# Mutating an antibody Fv against a NifU N-terminal domain

The target is the NIF system FeS cluster assembly NifU N-terminal domain-containing protein.

Target sequence: MGEYTDKAKDHFMNPRNVGKVDDPDGMADVSSMACGDALKLTFRVDEHERIIDAKCEVAGCVSSIASASALTEIIKGLTIEEAMNITDRHIADYLGGLPPGKTHASAMSQEALEKAIEWYKKAFSL

Starting Fv, numbered sequentially along each chain: VH: EVQLVQSGAEVKKPGSSVKVSCKASGYTDTRYTMHWVRQAPGQGLEWIGEILMRFNKIKYNQKFKDRATLTVDKSTSTAYMELSSLRSEDTAVYYCARRTRRSSEDDRVVWGQGTLVTVSS VL: DIQMTQSPSSVSASVGDRVTITCKASQSVGDFLAWYQQKPGKSPKLLIYKIGNLQSGVPSRFSDSGSGTDFTLTISSLQPEDFATYFCQQSDSTPVTFGGGTKVEIK

Here is the predicted structure of the unmutated complex.
Amino acid sequence: MGEYTDKAKDHFMNPRNVGKVDDPDGMADVSSMACGDALKLTFRVDEHERIIDAKCEVAGCVSSIASASALTEIIKGLTIEEAMNITDRHIADYLGGLPPGKTHASAMSQEALEKAIEWYKKAFSL
Amino acid sequence: EVQLVQSGAEVKKPGSSVKVSCKASGYTDTRYTMHWVRQAPGQGLEWIGEILMRFNKIKYNQKFKDRATLTVDKSTSTAYMELSSLRSEDTAVYYCARRTRRSSEDDRVVWGQGTLVTVSS
Amino acid sequence: DIQMTQSPSSVSASVGDRVTITCKASQSVGDFLAWYQQKPGKSPKLLIYKIGNLQSGVPSRFSDSGSGTDFTLTISSLQPEDFATYFCQQSDSTPVTFGGGTKVEIK
Repeated sequence: MGEYTDKAKDHFMNPRNVGKVDDPDGMADVSSMACGDALKLTFRVDEHERIIDAKCEVAGCVSSIASASALTEIIKGLTIEEAMNITDRHIADYLGGLPPGKTHASAMSQEALEKAIEWYKKAFSL
Repeated sequence: EVQLVQSGAEVKKPGSSVKVSCKASGYTDTRYTMHWVRQAPGQGLEWIGEILMRFNKIKYNQKFKDRATLTVDKSTSTAYMELSSLRSEDTAVYYCARRTRRSSEDDRVVWGQGTLVTVSS
Repeated sequence: DIQMTQSPSSVSASVGDRVTITCKASQSVGDFLAWYQQKPGKSPKLLIYKIGNLQSGVPSRFSDSGSGTDFTLTISSLQPEDFATYFCQQSDSTPVTFGGGTKVEIK
């Protein structure tokens, strides 16, 4: 725990936006067979494709819970186009960095975002 | 039960325009995409474009982008496809098709009855 | 644009026959493929979407398989109401594109 920043500890102890968005516009369910972590991301957009609600359900370690919490805070208020530019580094930096060997957590959160945006886009196709 | 009812058949001269309407009934959710597809006599299907009803976001098949215009009137739940600078090869049945934005087994895709547009000199 | 090449263009078959129709995409479309049935003068009718997802009301004799570029539709035991034109459709990328169709005719 000492290797985590104060912000990362806060997002672990008080995770933001826990749960599921009902009737979501975007959704992803990602897991890691190597570390056993799992993450479900759901979000809703407004008429301008701006993310107005985002929630996560996470099973995993401190870094996974903190990264998912950070992700939901970062993307709320962004358009889909802006959210497409969010990287795993942006998520880690939002938390003030992650310990060595824990960077997979921010990568997993970014993967969930990418897949949820793809799910949103594919819902328009015939 | 959602139904899409299209405007009646039209006969047009080359160089003119046509505007086909597609009225949705029995559904108030705007979480769907209206697609336009045409089928020339004895030919396959060709996608013209789509309009995302909730956000008025439009994508065109590049082939049609300079001649096709997709619009909606949300107050009447009616979508429109206008095709300008008509040529004889534009003779086809024009379909609207609704793709539900959220997956629903009962409503995944609903097709209109088709509108025959004949372009003849 | 992704070209969808469908074969055969027609097949003559008898009631009870197994009919297989193939569809090849010019590049991978993953599992974003649908199959439609169309009878003369009628709108297309969705049969199967996203590989293996049978539309409500479609008989279980219809099945599909494949991923990436190579796909099949199978009618396990042809019925009189199955004489129609069938076509595939990819929805992986825009423009949405369709196969040229396969007409299934009575022998």

All structures are modelled, and every effect on binding is a prediction drawn from them rather than a measurement.

## H:H35Y/L:F32Q/L:S91Y

The short version for H:H35Y/L:F32Q/L:S91Y: likely worse binding than the starting design. (H: and L: mark the heavy and light chains; target residues have no prefix.) Tyrosines enter CDR-H1 and CDR-L3, while CDR-L1 loses an aromatic ring. Neither Fv can be placed reliably on the target, so contacts offer no explanation. The starting design stays.

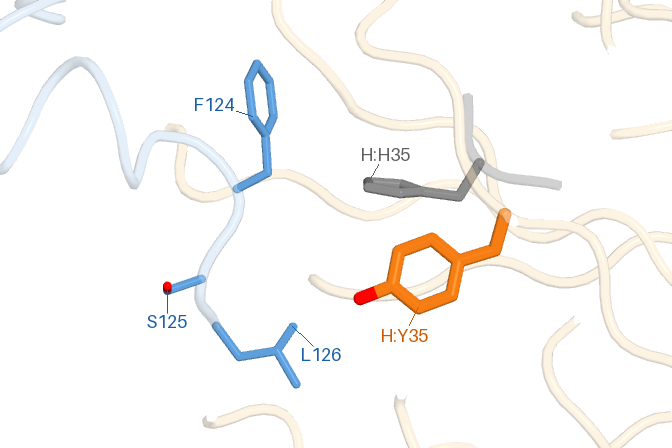
H:H35Y is shown with target F124, S125 and L126, with the old side chain gray, the new one orange and target residues blue. Here and below, any dashes link polar atoms that lie close in one sampled model; some don't hold up in repeat predictions, and the text doesn't count them.

## H:R54H/H:R99Q/L:F32Y/L:S91D

In terms of predicted binding, H:R54H/H:R99Q/L:F32Y/L:S91D is a step backward from the starting design. Removing arginines from CDR-H2 and CDR-H3 and adding an aspartate to CDR-L3 makes the loops less positive. The binding mode remains uncertain, leaving the cause open, and the mutations are dropped.

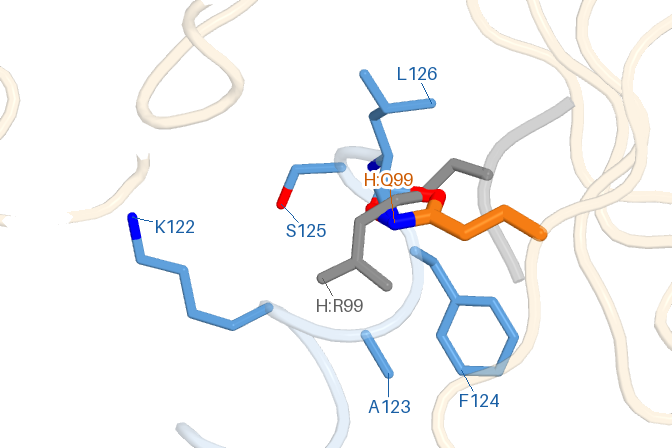
H:R99Q is shown with target residues K122 to L126.

## H:E50D/H:A97F/L:F32Q

In this model, H:E50D/H:A97F/L:F32Q appears to leave the Fv worse at binding the target. It shortens an acid in CDR-H2, adds bulk at the base of CDR-H3 and makes CDR-L1 more polar. There is again no dependable complex to interpret, and the starting design stands.

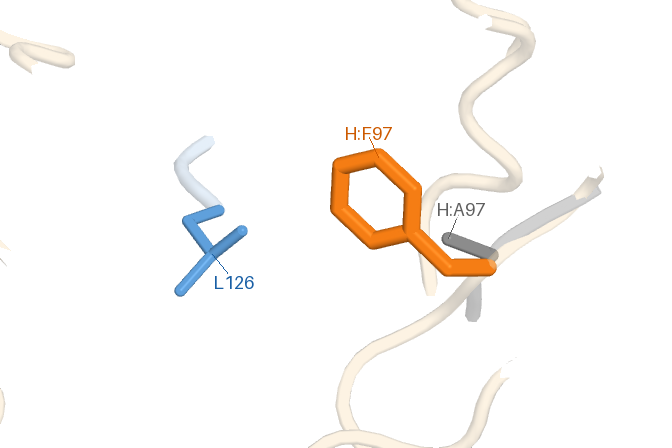
H:A97F is shown with target L126, the old binder laid onto the new pose.

## H:T33Y/H:L52D/L:F32D

For H:T33Y/H:L52D/L:F32D, the short version is no expected change in binding. The Fv now adopts a defined pose, with H:Y33 of CDR-H1 against F124 at the end of the target's last helix. Neither new aspartate finds a lasting partner. The aromatic contact comes with no net gain, so the starting design is retained.

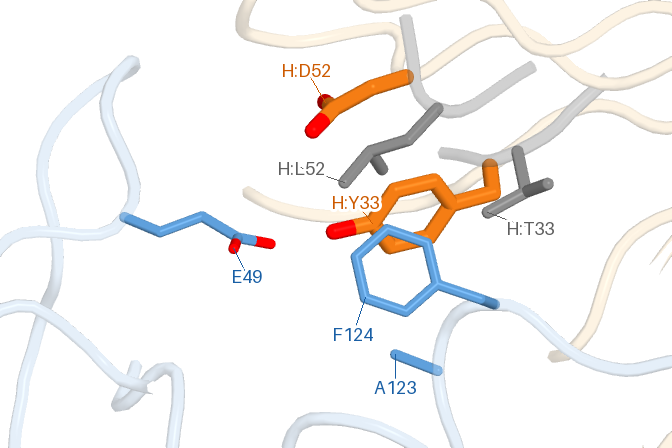
H:T33Y/H:L52D is shown with target E49, A123 and F124.

## H:R101K/H:S103T/H:S104P/L:S91D

In terms of predicted binding, H:R101K/H:S103T/H:S104P/L:S91D is a large improvement over the starting design. The complex is well defined, yet the mutated CDR-H3 residues make no persistent target contact, and L:D91 only grazes the terminal S125 and L126.

Direct contacts therefore do not explain the gain. Proline restricts the backbone and may help shape CDR-H3, but no mutation is isolated here. All four are carried forward in the best design so far.

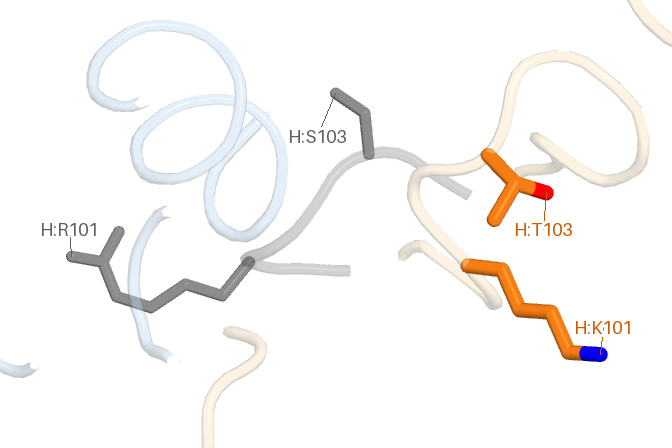
H:R101K/H:S103T is shown with the old binder laid onto the new pose and no target residue near enough to draw.

## H:T33F/H:F55K/H:R99L

In this model, H:T33F/H:F55K/H:R99L appears to bind far worse than the best design so far. Beforehand, H:T33 forms a backbone-to-backbone hydrogen bond with A123 and rests against F124, while H:F55 covers D46 and E47. H:R99 lies along K122 despite their like charges, hydrogen bonding to its backbone and to S125.

The mutant has no reliable pose and is discarded. Leucine cannot supply arginine's side-chain hydrogen bonds, which may contribute.

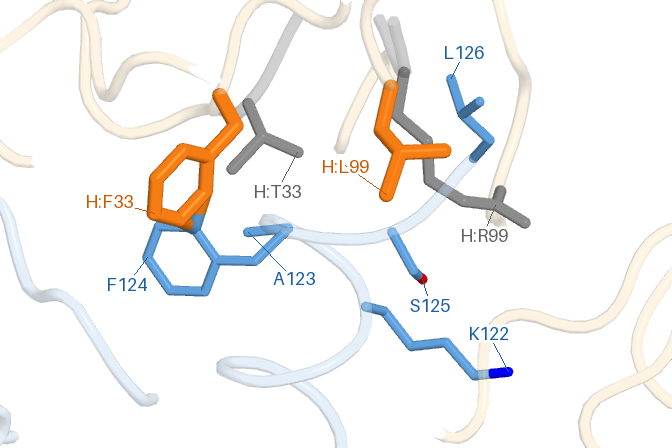
H:R99L/H:T33F is shown with target residues K122 to L126.

## H:T33Q/H:R54N

The short version for H:T33Q/H:R54N: much weaker predicted binding. H:R54 of CDR-H2 reaches the target's strands, forming a salt bridge with D25 and a hydrogen bond to the V45 backbone, close to the positive R44. Asparagine is shorter and neutral, so it probably cannot fill this role, although the mutation beside A123 and F124 may also matter. The pose becomes uncertain, and neither mutation is kept.

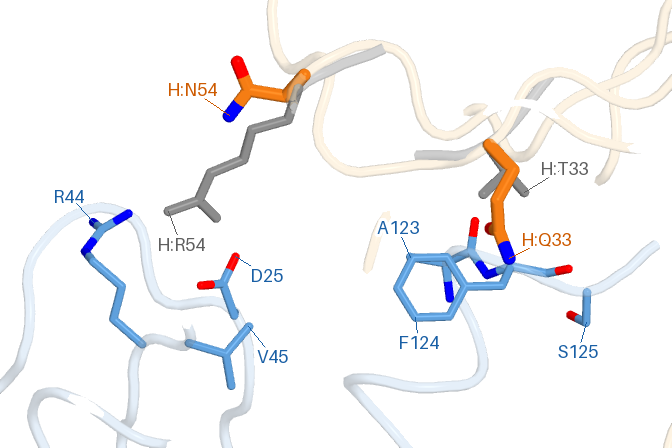
H:R54N/H:T33Q is laid onto the earlier pose, with target D25, R44, V45, A123 and F124.

## H:R99H/H:R102D/H:R108T/L:I51V

In terms of modelled binding, H:R99H/H:R102D/H:R108T/L:I51V is a long step backward. H:R102 of CDR-H3 lies across W119, K122 and A123 and hydrogen bonds to the D25 and W119 backbones; aspartate merely brushes W119. H:H99 still hydrogen bonds to K122 and S125, and the other mutated positions have no stable target contact before or after.

H:K101 takes up contacts with D25, W119 and A123, while H:Y32 loses its packing against A123 and H:D107 against K122. Losing H:R102 is a plausible cause, though not an isolated one. The design is set aside.

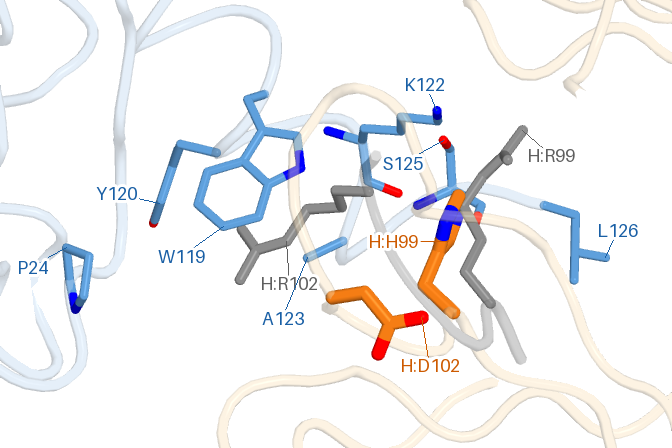
H:R99H/H:R102D is shown with target W119, K122, A123 and S125.

## H:Y32I/L:F32W

In this model, H:Y32I/L:F32W appears to leave the Fv better at binding the target. In CDR-L1, the larger tryptophan reaches the helix residue K121, whereas phenylalanine has no regular contact. In CDR-H1, isoleucine only skims A123, against which tyrosine packs.

Nearby, H:R31 trades a hydrogen bond to the P24 backbone for a salt bridge with D25, H:R102 shifts from the D25 backbone to that of P24, and H:R99 loses its bond to the K122 backbone. An indole suits lysine's aliphatic stem, but the gain belongs to the pair, and both are kept.

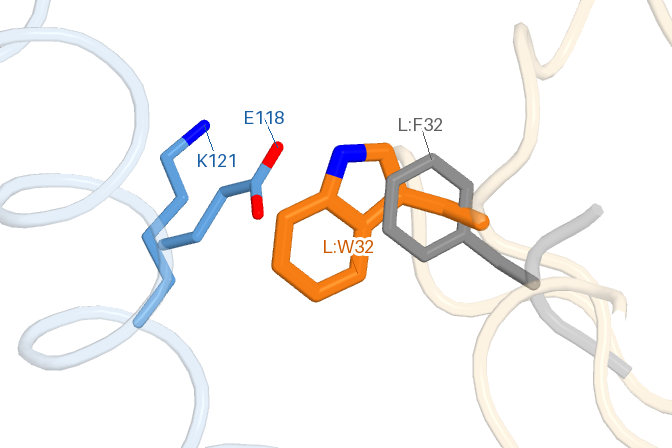
L:F32W is shown with target E118 and K121.

## H:I32N/H:T33V/H:F55R/L:W32Y

For H:I32N/H:T33V/H:F55R/L:W32Y, the short version is far worse expected binding. The mutations alter residues facing A123, F124, D46, E47 and K121 all at once, and no trustworthy pose remains. Disturbed packing at the helix and the E47 loop is a possible cause, but the effects cannot be separated. The best design so far is unchanged.

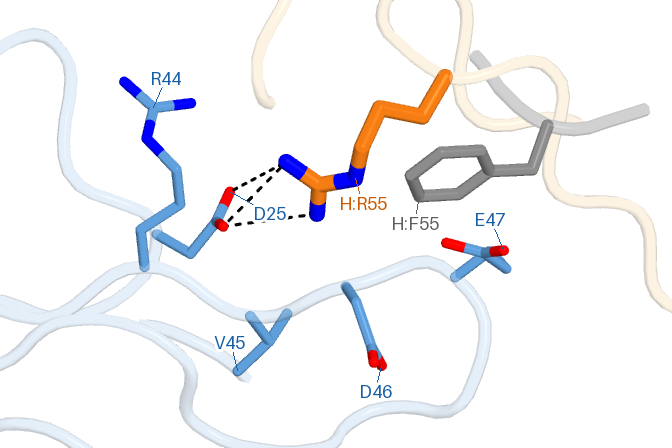
H:F55R is shown with target D25 and R44 to E47.

## H:F55R/H:R102D

In terms of predicted binding, H:F55R/H:R102D falls far behind the best design so far. H:R55 preserves phenylalanine's packing against D46 and E47, adding a salt bridge with D25 and a hydrogen bond to the V45 backbone, while H:R31 loses its own bridge to D25.

H:D102 gives up the arginine's salt bridge with D23, its hydrogen bonds with P24 and W119, and its packing against W119 and A123. A short acid seems poorly suited to this acidic patch, and the gains at H:55 apparently do not compensate. Both mutations are dropped.

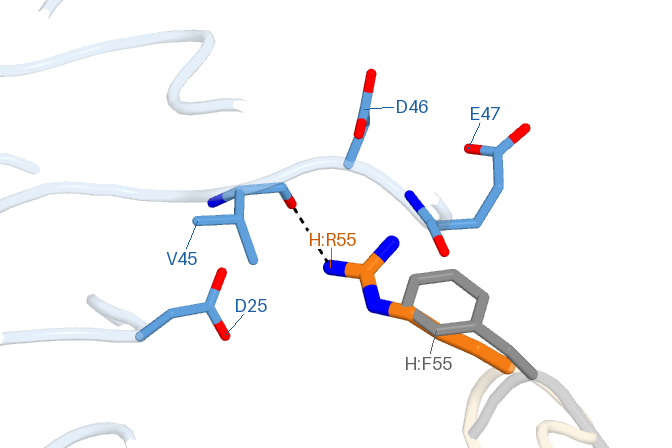
H:F55R is shown with target D25, V45, D46 and E47.

## H:I32Y/H:T33A/H:K57T/H:R102I

In this model, H:I32Y/H:T33A/H:K57T/H:R102I appears to weaken binding greatly. H:Y32 regains packing against A123, and H:A33 preserves threonine's contacts. However, H:T57 loses lysine's hydrogen bond to the E47 backbone, H:I102 disengages from the target, and H:R31 exchanges its D25 salt bridge for contact with W119.

Since neither isoleucine nor aspartate replaces the contacts of H:R102, the site probably needs arginine's reach and hydrogen bond donors. Nothing is carried forward.

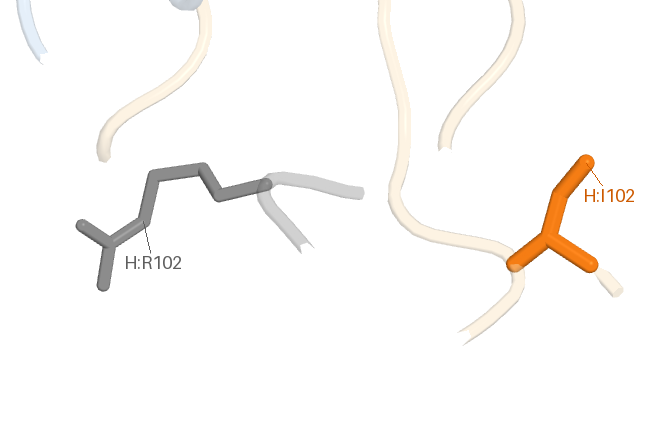
H:R102I is shown with the old binder laid onto the new pose and no target residue within drawing range.

## H:I32Y/H:R99K

The short version for H:I32Y/H:R99K: much poorer predicted binding. The Fv no longer settles into a clear pose. Tyrosine at H:32 packs against A123 in earlier complexes, so suspicion falls mainly on H:R99K. Lysine keeps the charge but lacks the flat guanidinium group, which may matter for lying against K122 while bonding to S125. The pair is rejected.

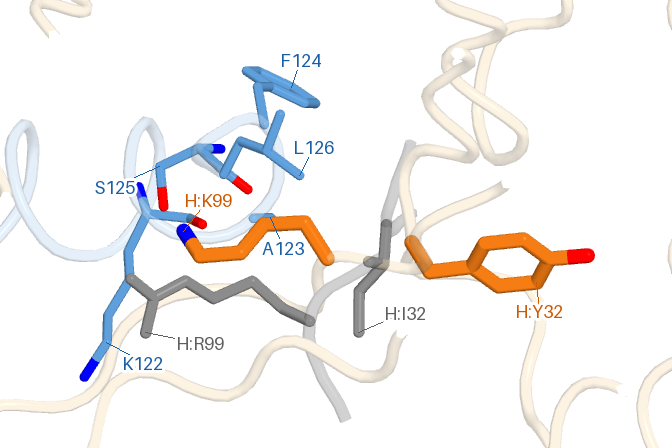
H:R99K/H:I32Y is laid onto the earlier pose, with target K122 to L126.

## H:T33A/L:Q89I/L:T94Y

In terms of predicted binding, H:T33A/L:Q89I/L:T94Y is an improvement over the best design so far. H:A33 retains the F124 packing and the A123 hydrogen bond, which uses only backbone atoms. In CDR-L3, L:I89 packs against L126, which glutamine scarcely reaches, and L:Y94 gains a glancing contact with F124. H:R102 shifts from the P24 backbone to those of D25 and W119 and meets K122.

A more hydrophobic setting for the terminal leucine may explain the gain, though no mutation is tested alone. All three are kept.

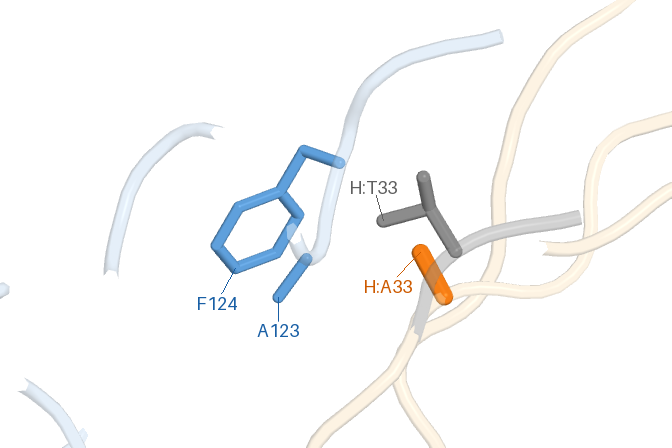
H:T33A is shown with target A123 and F124.

## H:R99Y/L:I89M

In this model, H:R99Y/L:I89M appears to leave the Fv far worse at binding. Methionine still contacts L126, and H:Y99 packs against K122, S125 and L126. Yet S125 loses its hydrogen bonds from H:R99 and L:Y49, although H:H35 gains one to its backbone. This suggests that packing does not replace the polar network around S125. Neither mutation is retained.

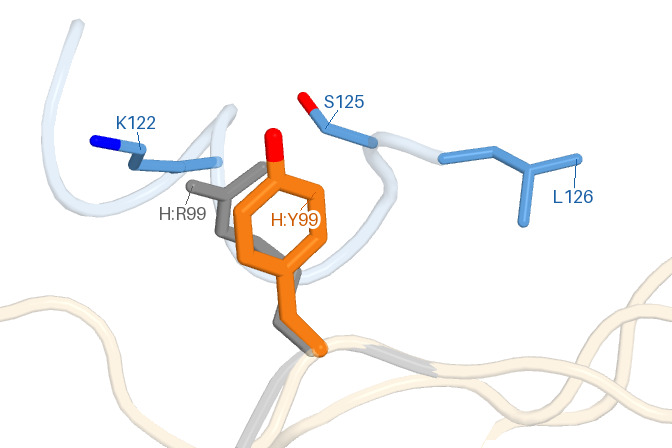
H:R99Y is shown with target K122, S125 and L126.

## H:A97Y/L:I89V/L:Y94M

For H:A97Y/L:I89V/L:Y94M, the short version is a large predicted loss of binding. Beforehand, H:A97 lightly touches L126, L:I89 packs against it, and L:Y94 skims F124. Tyrosine at H:97 may crowd the leucine's pocket while valine shortens another wall, but the mutant's placement is too uncertain to confirm this. The design is discarded.

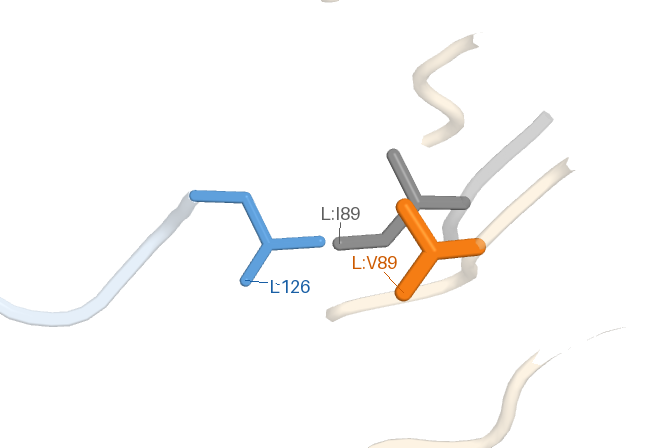
L:I89V is shown with target L126.

## The accumulated mutations

The best design overall carries H:Y32I/H:T33A/H:R101K/H:S103T/H:S104P and L:F32W/L:Q89I/L:S91D/L:T94Y. It is predicted to bind far better than the start, with a confidently modelled interface.

Final sequence: VH: EVQLVQSGAEVKKPGSSVKVSCKASGYTDTRIAMHWVRQAPGQGLEWIGEILMRFNKIKYNQKFKDRATLTVDKSTSTAYMELSSLRSEDTAVYYCARRTKRTPEDDRVVWGQGTLVTVSS VL: DIQMTQSPSSVSASVGDRVTITCKASQSVGDWLAWYQQKPGKSPKLLIYKIGNLQSGVPSRFSDSGSGTDFTLTISSLQPEDFATYFCIQDDSYPVTFGGGTKVEIK

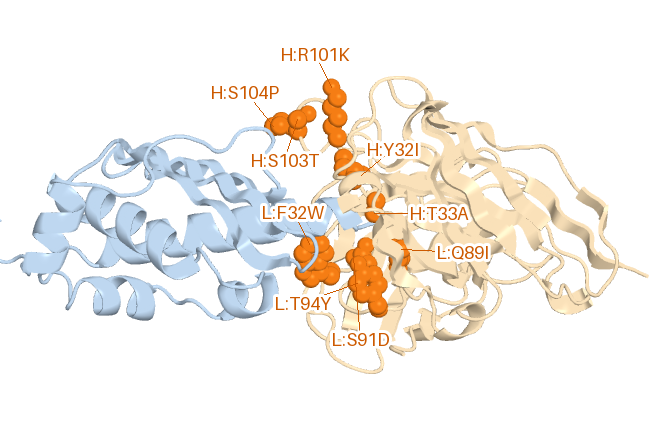
The whole final complex is shown with the target pale blue, the binder pale orange and side chains that differ from the start as orange spheres.

## What this target wants from a binder

The predictions favor a binder that encloses the target's last helix and tail, E118 to L126. L126 sits among the aliphatic and aromatic side chains of L:I89, L:Y36, H:V109 and H:H35, while L:D91 hydrogen bonds to its backbone. F124 rests against H:L52 and a small residue at H:33, whose backbone pairs with A123. S125 takes hydrogen bonds from H:R99 and L:Y49. Along the helix, L:W32 covers E118 and K121, and complementary charges pair L:K50 with E118 and H:D107 with K122.

At the neighboring acidic strands and loops, the models favor long, basic side chains. H:R102 links the D25 backbone to W119, H:R54 forms a salt bridge with D25, and H:R31 and H:K57 reach the D23 and E47 backbones. H:F55 adds packing against D46 and E47.

The predictions also favor keeping H:K101, H:T103 and H:P104 with L:D91, although those CDR-H3 residues make no lasting contact. They disfavor replacing H:R54, H:R99 or H:R102, even with lysine at H:99, and placing an aromatic ring at H:97. Because every design combines mutations, these preferences for individual positions remain inferences.